# Mutating a nanobody against a DUF721 protein

The target is a DUF721 domain-containing protein from Bacteroidota. The site of interest is a helical surface that mixes hydrophobic and polar side chains.

Target sequence: MEVFLPMKRQQTRALNEILEQTLNETGLAAGLETLRIHNAWNELIGEAAVKECGERSFREGVYTVRVKSSVLRCQLDMQKVFLTGKINALLNKTLVREIVIH

The starting binder, a 123-residue nanobody: QVQLQESGGGLVQAGGSLRLSCTTSGRTPSSLNMSWFRQAPGEEREFVGAISADDGSIDYADSVKGRFTISRDNAKNTFYLQMNSLKTEDTAVYYCAAADPDGLSLPLGDYYWGQGTQVTVSS

Here is the predicted structure of the unmutated complex.
Amino acid sequence: MEVFLPMKRQQTRALNEILEQTLNETGLAAGLETLRIHNAWNELIGEAAVKECGERSFREGVYTVRVKSSVLRCQLDMQKVFLTGKINALLNKTLVREIVIH
Amino acid sequence: QVQLQESGGGLVQAGGSLRLSCTTSGRTPSSLNMSWFRQAPGEEREFVGAISADDGSIDYADSVKGRFTISRDNAKNTFYLQMNSLKTEDTAVYYCAAADPDGLSLPLGDYYWGQGTQVTVSS
Repeated sequence: MEVFLPMKRQQTRALNEILEQTLNETGLAAGLETLRIHNAWNELIGEAAVKECGERSFREGVYTVRVKSSVLRCQLDMQKVFLTGKINALLNKTLVREIVIH
Repeated sequence: QVQLQESGGGLVQAGGSLRLSCTTSGRTPSSLNMSWFRQAPGEEREFVGAISADDGSIDYADSVKGRFTISRDNAKNTFYLQMNSLKTEDTAVYYCAAADPDGLSLPLGDYYWGQGTQVTVSS
């Protein structure tokens, strides 16, 4: 099933697989995953809202966001199930099981 | 579009009770995420409590849990805040707020807002 042109493609795939495995083994993949989630959150809610967010974390499928503004906190909390679906759509993966707004 | 009008504010003695009403027009309260906020002079608006359009779940700020009760009456297009065991710290302008539940527009800080009703709790 492999030919020289597919061999170049296979070589690229094998290198990507080694990189992915190395990232997973060193814990860097979890950090990159969290960064992707932070960026998706920023894109989803916009710059003005991001300025009202404090500490944010991702652990075991739960994305936690501290929100300074009481009005924004209520708005986001009331929509957290909807936002969970939207953030996963932006990530093109089901990474976030639950969003918790503080 | 939704229009909101609060009523029922006033002067009340500490330990007393007061019921605020928020009349909605254009939409019934059960079709909206409905919230109460309050604002004391020189402070930011503070969340008091809310009811979800999706499942009717109700949430309260810790400072009012057990004292305040949210309800709605769709036949009267009215959203309520029953305030019991009032404290001087509850003195504020109280605002009714509403948002569409589907989240398709997230203009943050953008609720449909009433004009507010003053609640003053005297010692």

Numbering is sequential along each chain and follows no antibody scheme. Each step mutates the best binder so far, called the reference. All structures and effects come from computation, not experiment.

## Step 1: Asn33 to Leu, Pro107 to Thr

Asn33 in CDR1 becomes Leu and Pro107 in CDR3 becomes Thr. The starting binder cannot be placed reliably on the target, so their contacts are unknown. Against that baseline, the pair lowers predicted affinity and is dropped. The variant's placement is also uncertain, leaving the loss unexplained.

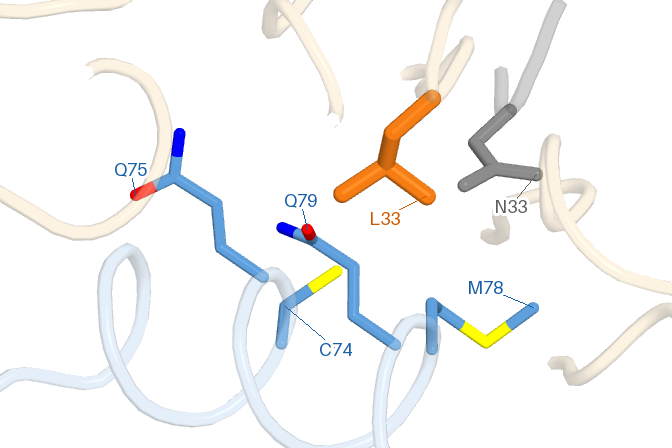
Asn33 to Leu, with the old side chain gray, the new one orange, and target residues Cys74, Gln75, Met78 and Gln79 blue. Throughout, dashed lines are the polar contacts of just the one model drawn; the description keeps to bonds found in a majority of the models.

## Step 2: Ile51 to Tyr, Tyr111 to Gln

CDR2 gains a ring at position 51 while CDR3 loses one at 111, both without known partners. The computed verdict is worsened binding, so the reference stays. No dependable pose emerges to show why.

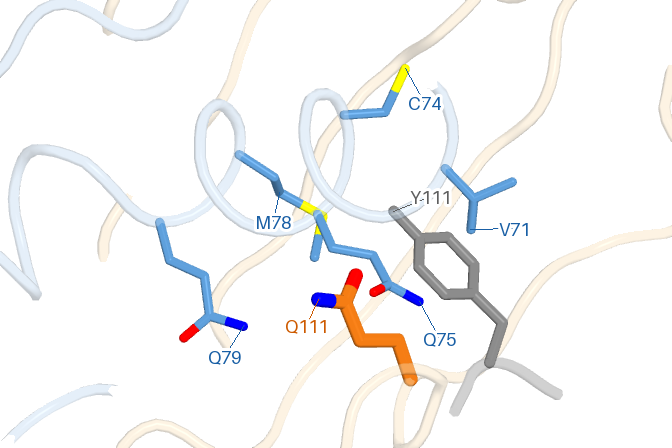
Tyr111 to Gln, with target residues including Val71, Gln75 and Met78.

## Step 3: Gly103 to Tyr, Leu104 to Ile

In the still unplaced CDR3, flexible Gly103 becomes bulky Tyr and Leu104 becomes its isomer Ile. Binding is expected to stay about level, and neither mutation is kept. The pose remains unresolved.

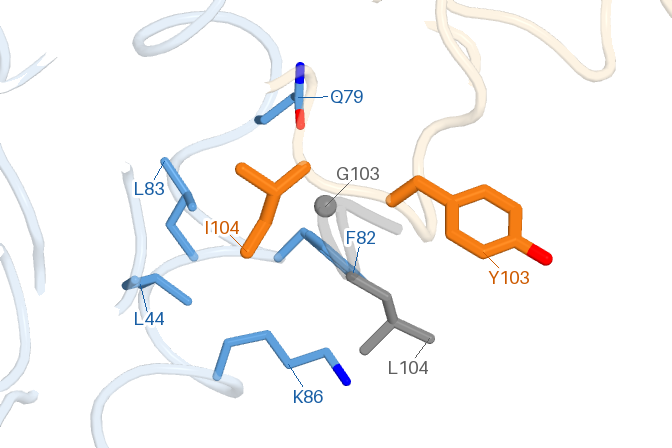
Gly103 to Tyr and Leu104 to Ile, with the old binder overlaid on the new pose and target residues including Leu44, Phe82 and Leu83.

## Step 4: Asn33 to Leu, Gly103 to Met

Hydrophobic side chains replace Asn33 and Gly103, neither of which has defined contacts. The bottom line is poorer predicted binding, and the reference holds. Both pairs containing Leu33 have lost ground, but neither isolates it or yields a trustworthy pose.

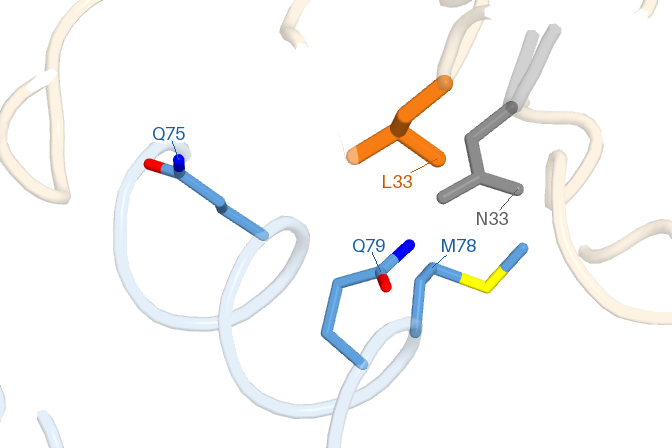
Asn33 to Leu, with the target's Gln75, Met78 and Gln79.

## Step 5: Pro107 to Gly, Tyr111 to Leu

Rigid Pro107 becomes Gly and aromatic Tyr111 becomes Leu, again with their original contacts unknown. There is reason to expect weaker binding, so both are discarded. A floppier CDR3 could be costly, though there is no reliable pose to support that idea.

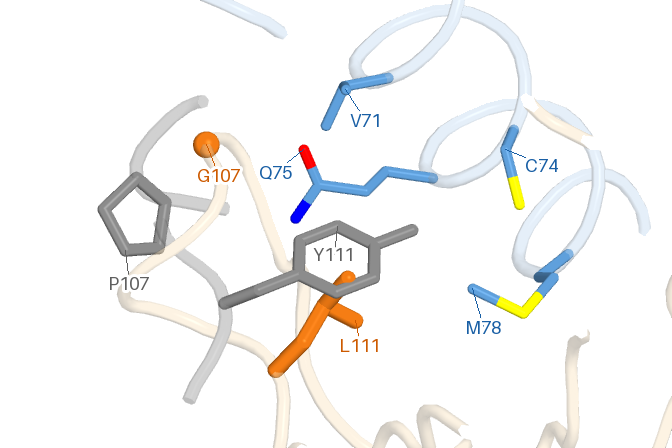
Pro107 to Gly and Tyr111 to Leu, with the target's Val71, Cys74, Gln75 and Met78.

## Step 6: Ala50 to Tyr, Tyr111 to Met

Small Ala50 in CDR2 becomes Tyr, and Tyr111 becomes Met. Neither has an established partner beforehand. Relative to the reference, predicted binding improves, and both mutations carry forward.

A credible pose now appears. Tyr50 rests against the target's Cys74 and Met78 and hydrogen-bonds to Asp77, while Met111 grazes Val71, Gln75 and Met78. Tyrosine plausibly suits this patch by offering a ring to the sulfur-containing side chains and a hydroxyl to the acid, although the credit belongs to the pair.

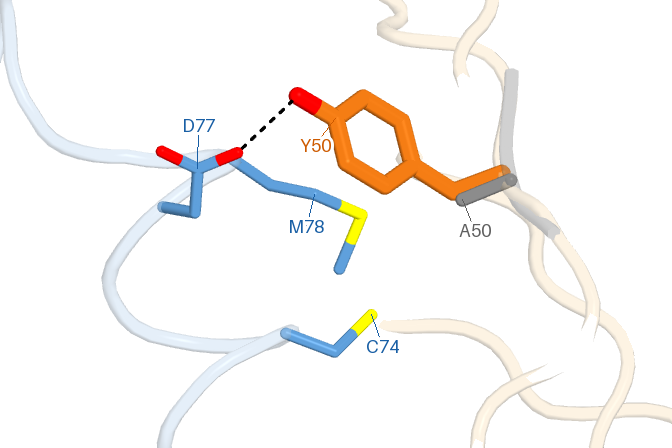
Ala50 to Tyr, with the target's Cys74, Asp77 and Met78.

## Step 7: Ser35 to Arg, Gly103 to Leu

Ser35 in CDR1, which brushes the target's Cys74, becomes Arg. Gly103, in faint contact with Gln79 and Phe82, becomes Leu. The pair sharply lowers predicted affinity and is rejected. The binder loses its defined pose, perhaps because position 35 has little room for anything beyond serine.

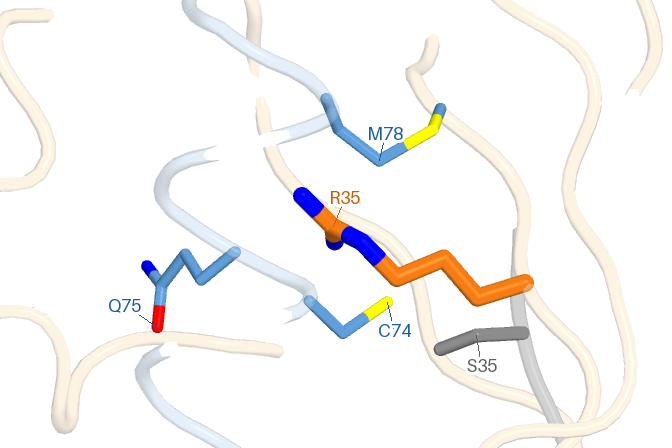
Ser35 to Arg, with the target's Cys74, Gln75 and Met78.

## Step 8: Leu104 to Val, Leu106 to Phe

In CDR3, Leu104 leans on the target's Leu83 and shrinks to Val, while Leu106 skims Ile45 and grows to Phe. The computed verdict is roughly steady binding, leaving the reference unchanged. Val104 has no lasting contact and Phe106 only just reaches Gln79, which suggests the Leu83 contact is dispensable here.

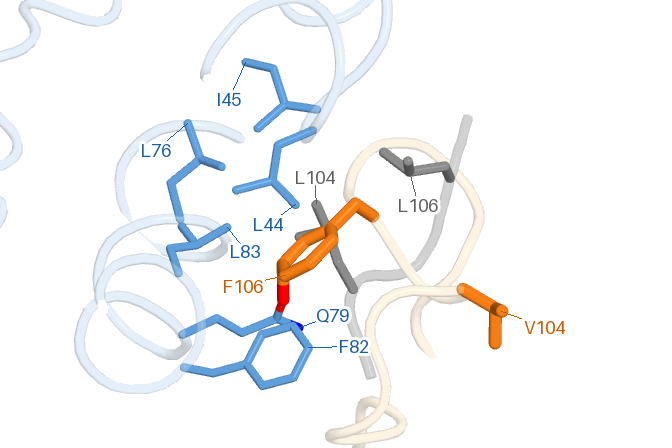
Leu104 to Val and Leu106 to Phe, with target residues including Ile45, Gln79 and Leu83.

## Step 9: Ser52 to Arg, Asp102 to Glu

Ser52 in CDR2 and Asp102 in CDR3 lightly touch the target's Met78 and Phe82, respectively. With the longer Arg and Glu in their places, binding is expected to increase greatly. This variant becomes the reference.

Arg52 lies against the target's Met78 and Val81 and hydrogen-bonds to the Met78 backbone, while Glu102 settles onto Phe82. Elsewhere, the backbones of binder Asp100 and Pro101 gain hydrogen bonds to Gln79, and binder Leu108 meets Ile45. Extra reach probably helps seat both loops, but the mutations' shares cannot be separated.

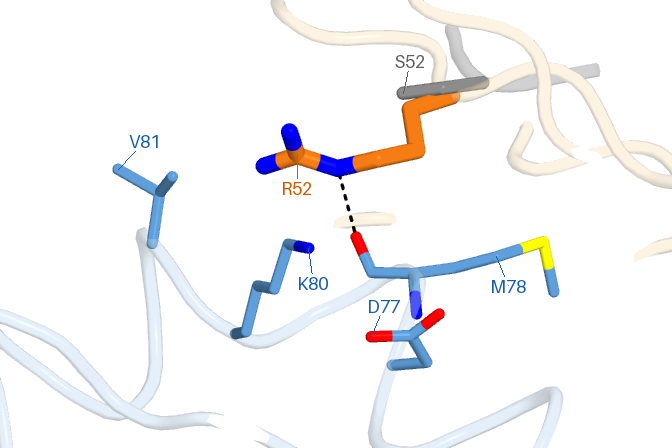
Ser52 to Arg, with the target's Asp77, Met78, Lys80 and Val81.

## Step 10: Met34 to Trp, Glu102 to Val

Met34 in CDR1, grazing the target's Met78, becomes Trp, and Glu102, resting on Phe82, becomes Val. The upshot is poorer predicted binding, so neither is kept.

Trp34 still only grazes Met78, Val102 has no persistent contact, and binder Pro101 loses its hydrogen bond to Gln79. Valine may be too short to reach Phe82.

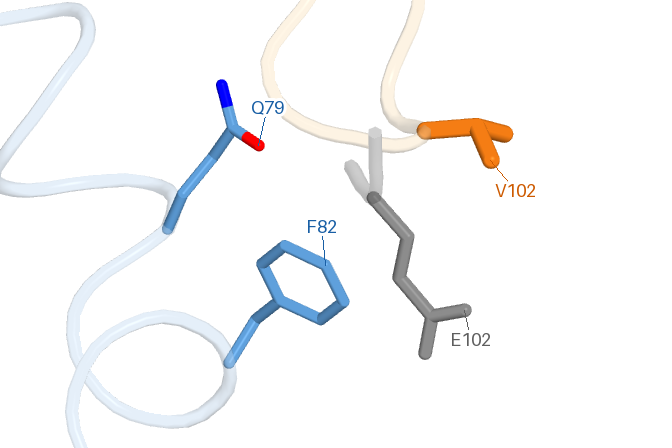
Glu102 to Val, with the target's Gln79 and Phe82.

## Step 11: Ser35 to Thr, Pro101 to Ala

Ser35, lightly touching the target's Cys74 and Met78, becomes Thr. Pro101 in CDR3, whose backbone bonds to Gln79, becomes Ala. There is reason to expect much weaker binding, and the reference stands.

The variant has no dependable pose. An extra methyl group may crowd position 35, or removing proline may loosen the loop.

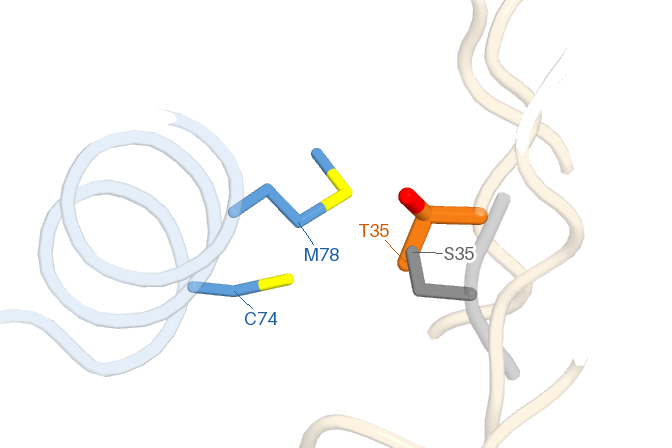
Ser35 to Thr, with the target's Cys74 and Met78.

## Step 12: Pro101 to Tyr, Asp110 to His

Tyr replaces Pro101, the backbone partner of the target's Gln79, and His replaces CDR3's Asp110, which brushes Gln75. Relative to the reference, modelled binding deteriorates, and the pair is dropped.

His110 keeps the faint Gln75 contact, while Tyr101 merely skims Gln79 and Phe82. Binder positions 100 and 101 lose their hydrogen bonds to Gln79, suggesting that proline holds this backbone in a useful shape.

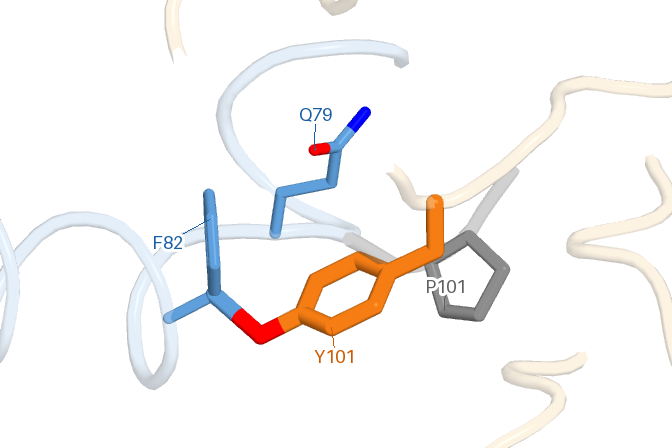
Pro101 to Tyr, with the target's Gln79 and Phe82.

## Step 13: Arg52 to Gln, Pro101 to Asp

Arg52, which spans the target's Met78 and Val81, becomes Gln, and Pro101, bonded to Gln79, becomes Asp. Together they lower predicted affinity far below the reference, which stays.

Gln52 preserves the Met78 packing and hydrogen bond but misses Val81, and Asp101 has no stable contact. CDR3 appears to shift: Leu104 gains the target's Gln79 and Phe82, but Leu108 leaves Ile45 and Ala49, and Met111 leaves Val71. These scattered losses probably add up.

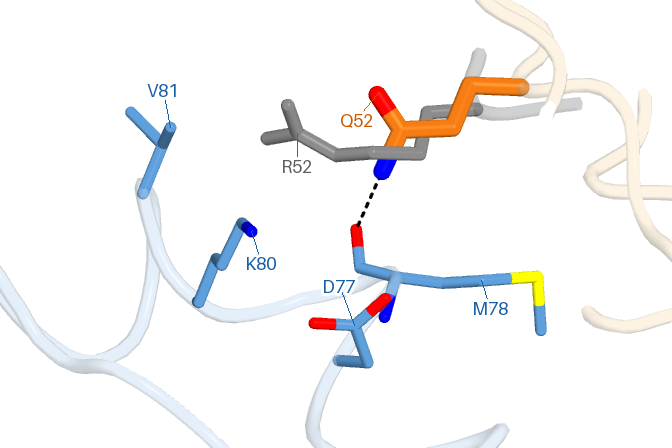
Arg52 to Gln, with the target's Asp77, Met78, Lys80 and Val81.

## Step 14: Leu108 to Met, Gly109 to Asn

CDR3's Leu108, nestled among the target's Ile45, Ala49, Leu72 and Leu76, becomes Met. Gly109, whose backbone hydrogen-bonds to Gln75, becomes Asn. The computed verdict is worsened binding, and both are discarded.

Met108 retains only Leu72, Asn109 loses the hydrogen bond, and binder Met111 comes off Val71. Branched leucine likely fits this hydrophobic patch better, and glycine may allow a backbone shape that Asn disfavors.

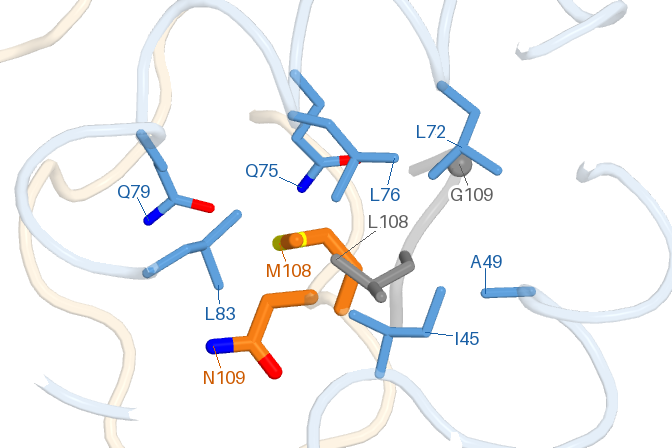
Leu108 to Met and Gly109 to Asn, with target residues including Ile45, Ala49, Leu72 and Gln75.

## Step 15: Ser35 to Leu, Gly103 to Val

Leu replaces Ser35 beside the target's Cys74 and Met78, and Val replaces Gly103, whose backbone now hydrogen-bonds to Gln79. Binding is expected to decrease steeply, so the reference holds.

The pose is again uncertain. Arg, Thr and Leu at position 35 have all accompanied large losses, pointing to a tight space, although each came with another mutation.

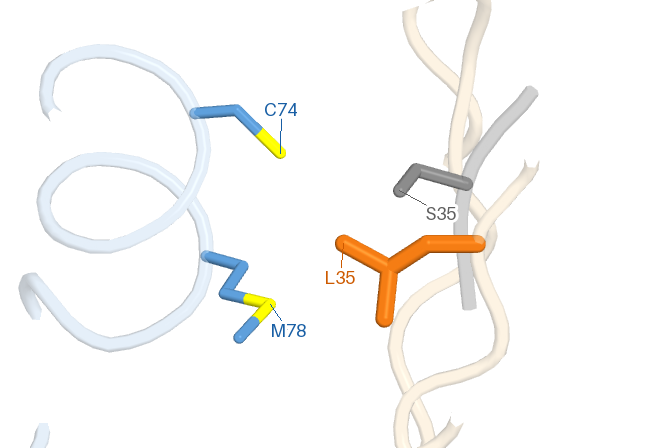
Ser35 to Leu, with the target's Cys74 and Met78.

## Step 16: Gly103 to Ser, Met111 to Leu

Gly103, bonded to the target's Gln79, becomes Ser. Met111, lying against Val71, Cys74 and Gln75, becomes Leu. On balance, predicted binding is essentially unaffected, and the reference is retained.

Ser103 keeps the backbone bond, Leu111 keeps Val71 and Gln75, and binder Leu104 picks up Phe82. These modest swaps seem tolerable because the main contacts survive.

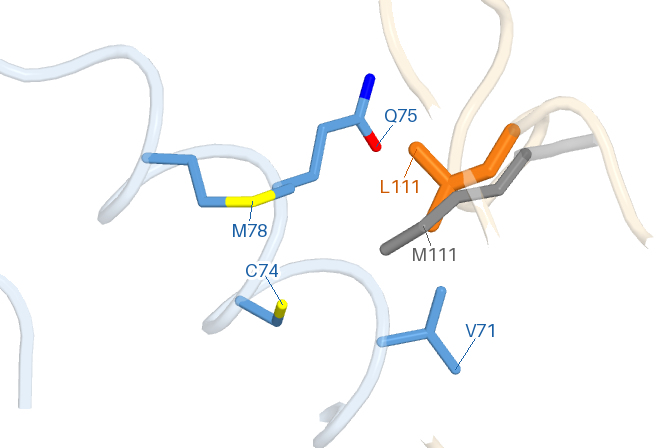
Met111 to Leu, with the target's Val71, Cys74, Gln75 and Met78.

## Step 17: Glu102 to Tyr, Leu106 to Phe

Glu102, on the target's Phe82, becomes Tyr, and Leu106, now without a consistent partner, becomes Phe. There is reason to expect stronger binding, and both mutations join the reference.

Tyr102 stays on Phe82, while Phe106 fits against Ile45, Gln75, Leu76 and Gln79. Binder Leu104 gains Phe82 and Pro107 gains Ala48, though Asp100 loses its Gln79 bond and Leu108 gives up Ile45 and Ala49. The added packing apparently outweighs those losses. Phe106 brought no net gain in step 8, so any benefit probably depends on the surrounding residues.

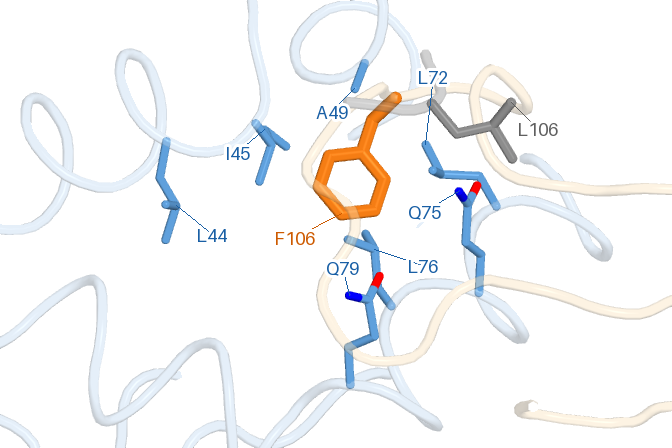
Leu106 to Phe, with the old binder overlaid on the new pose and target residues including Ile45, Gln75, Leu76 and Gln79.

## What this target wants from a binder

The best design overall comes from step 17: QVQLQESGGGLVQAGGSLRLSCTTSGRTPSSLNMSWFRQAPGEEREFVGYIRADDGSIDYADSVKGRFTISRDNAKNTFYLQMNSLKTEDTAVYYCAAADPYGLSFPLGDMYWGQGTQVTVSS

It carries Ala50 to Tyr, Ser52 to Arg, Asp102 to Tyr (by way of Glu), Leu106 to Phe and Tyr111 to Met. Its predicted binding is far better than the starting binder's, and its interface is modelled with moderate confidence.

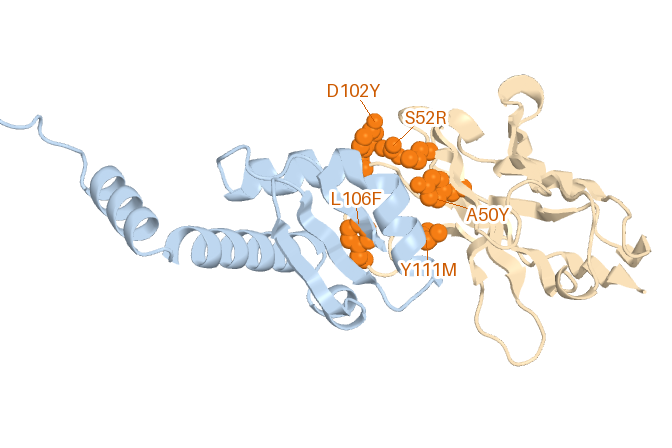
The whole final complex, with the target pale blue, the binder pale orange and side chains that differ from the start as orange spheres.

In CDR2, the predictions favor large side chains that both pack and hydrogen-bond: Tyr50 at the target's Cys74, Asp77 and Met78, and Arg52 across Met78 and Val81. The binder's Asn33 also contacts Met78, and its framework aromatics Phe37, Phe47 and Trp113 cover the Val71 and Cys74 patch. Binder Asp59 sits near the target's Asp77, a possible repulsion that remains untested.

In CDR3, they favor a side chain at 102 long enough to reach the target's Phe82, plus hydrophobic packing from Leu104, Phe106, Pro107, Leu108 and Met or Leu at 111. Backbone shape appears to matter too: Pro101 and a small residue at 103 hydrogen-bond to the target's Gln79, as Leu108 does to Gln75.

Because mutations came in pairs, the warnings are inferences. The predictions favor leaving Pro101, Leu108 and Gly109 in place, avoiding shorter side chains at 52 and 102, and above all not enlarging Ser35.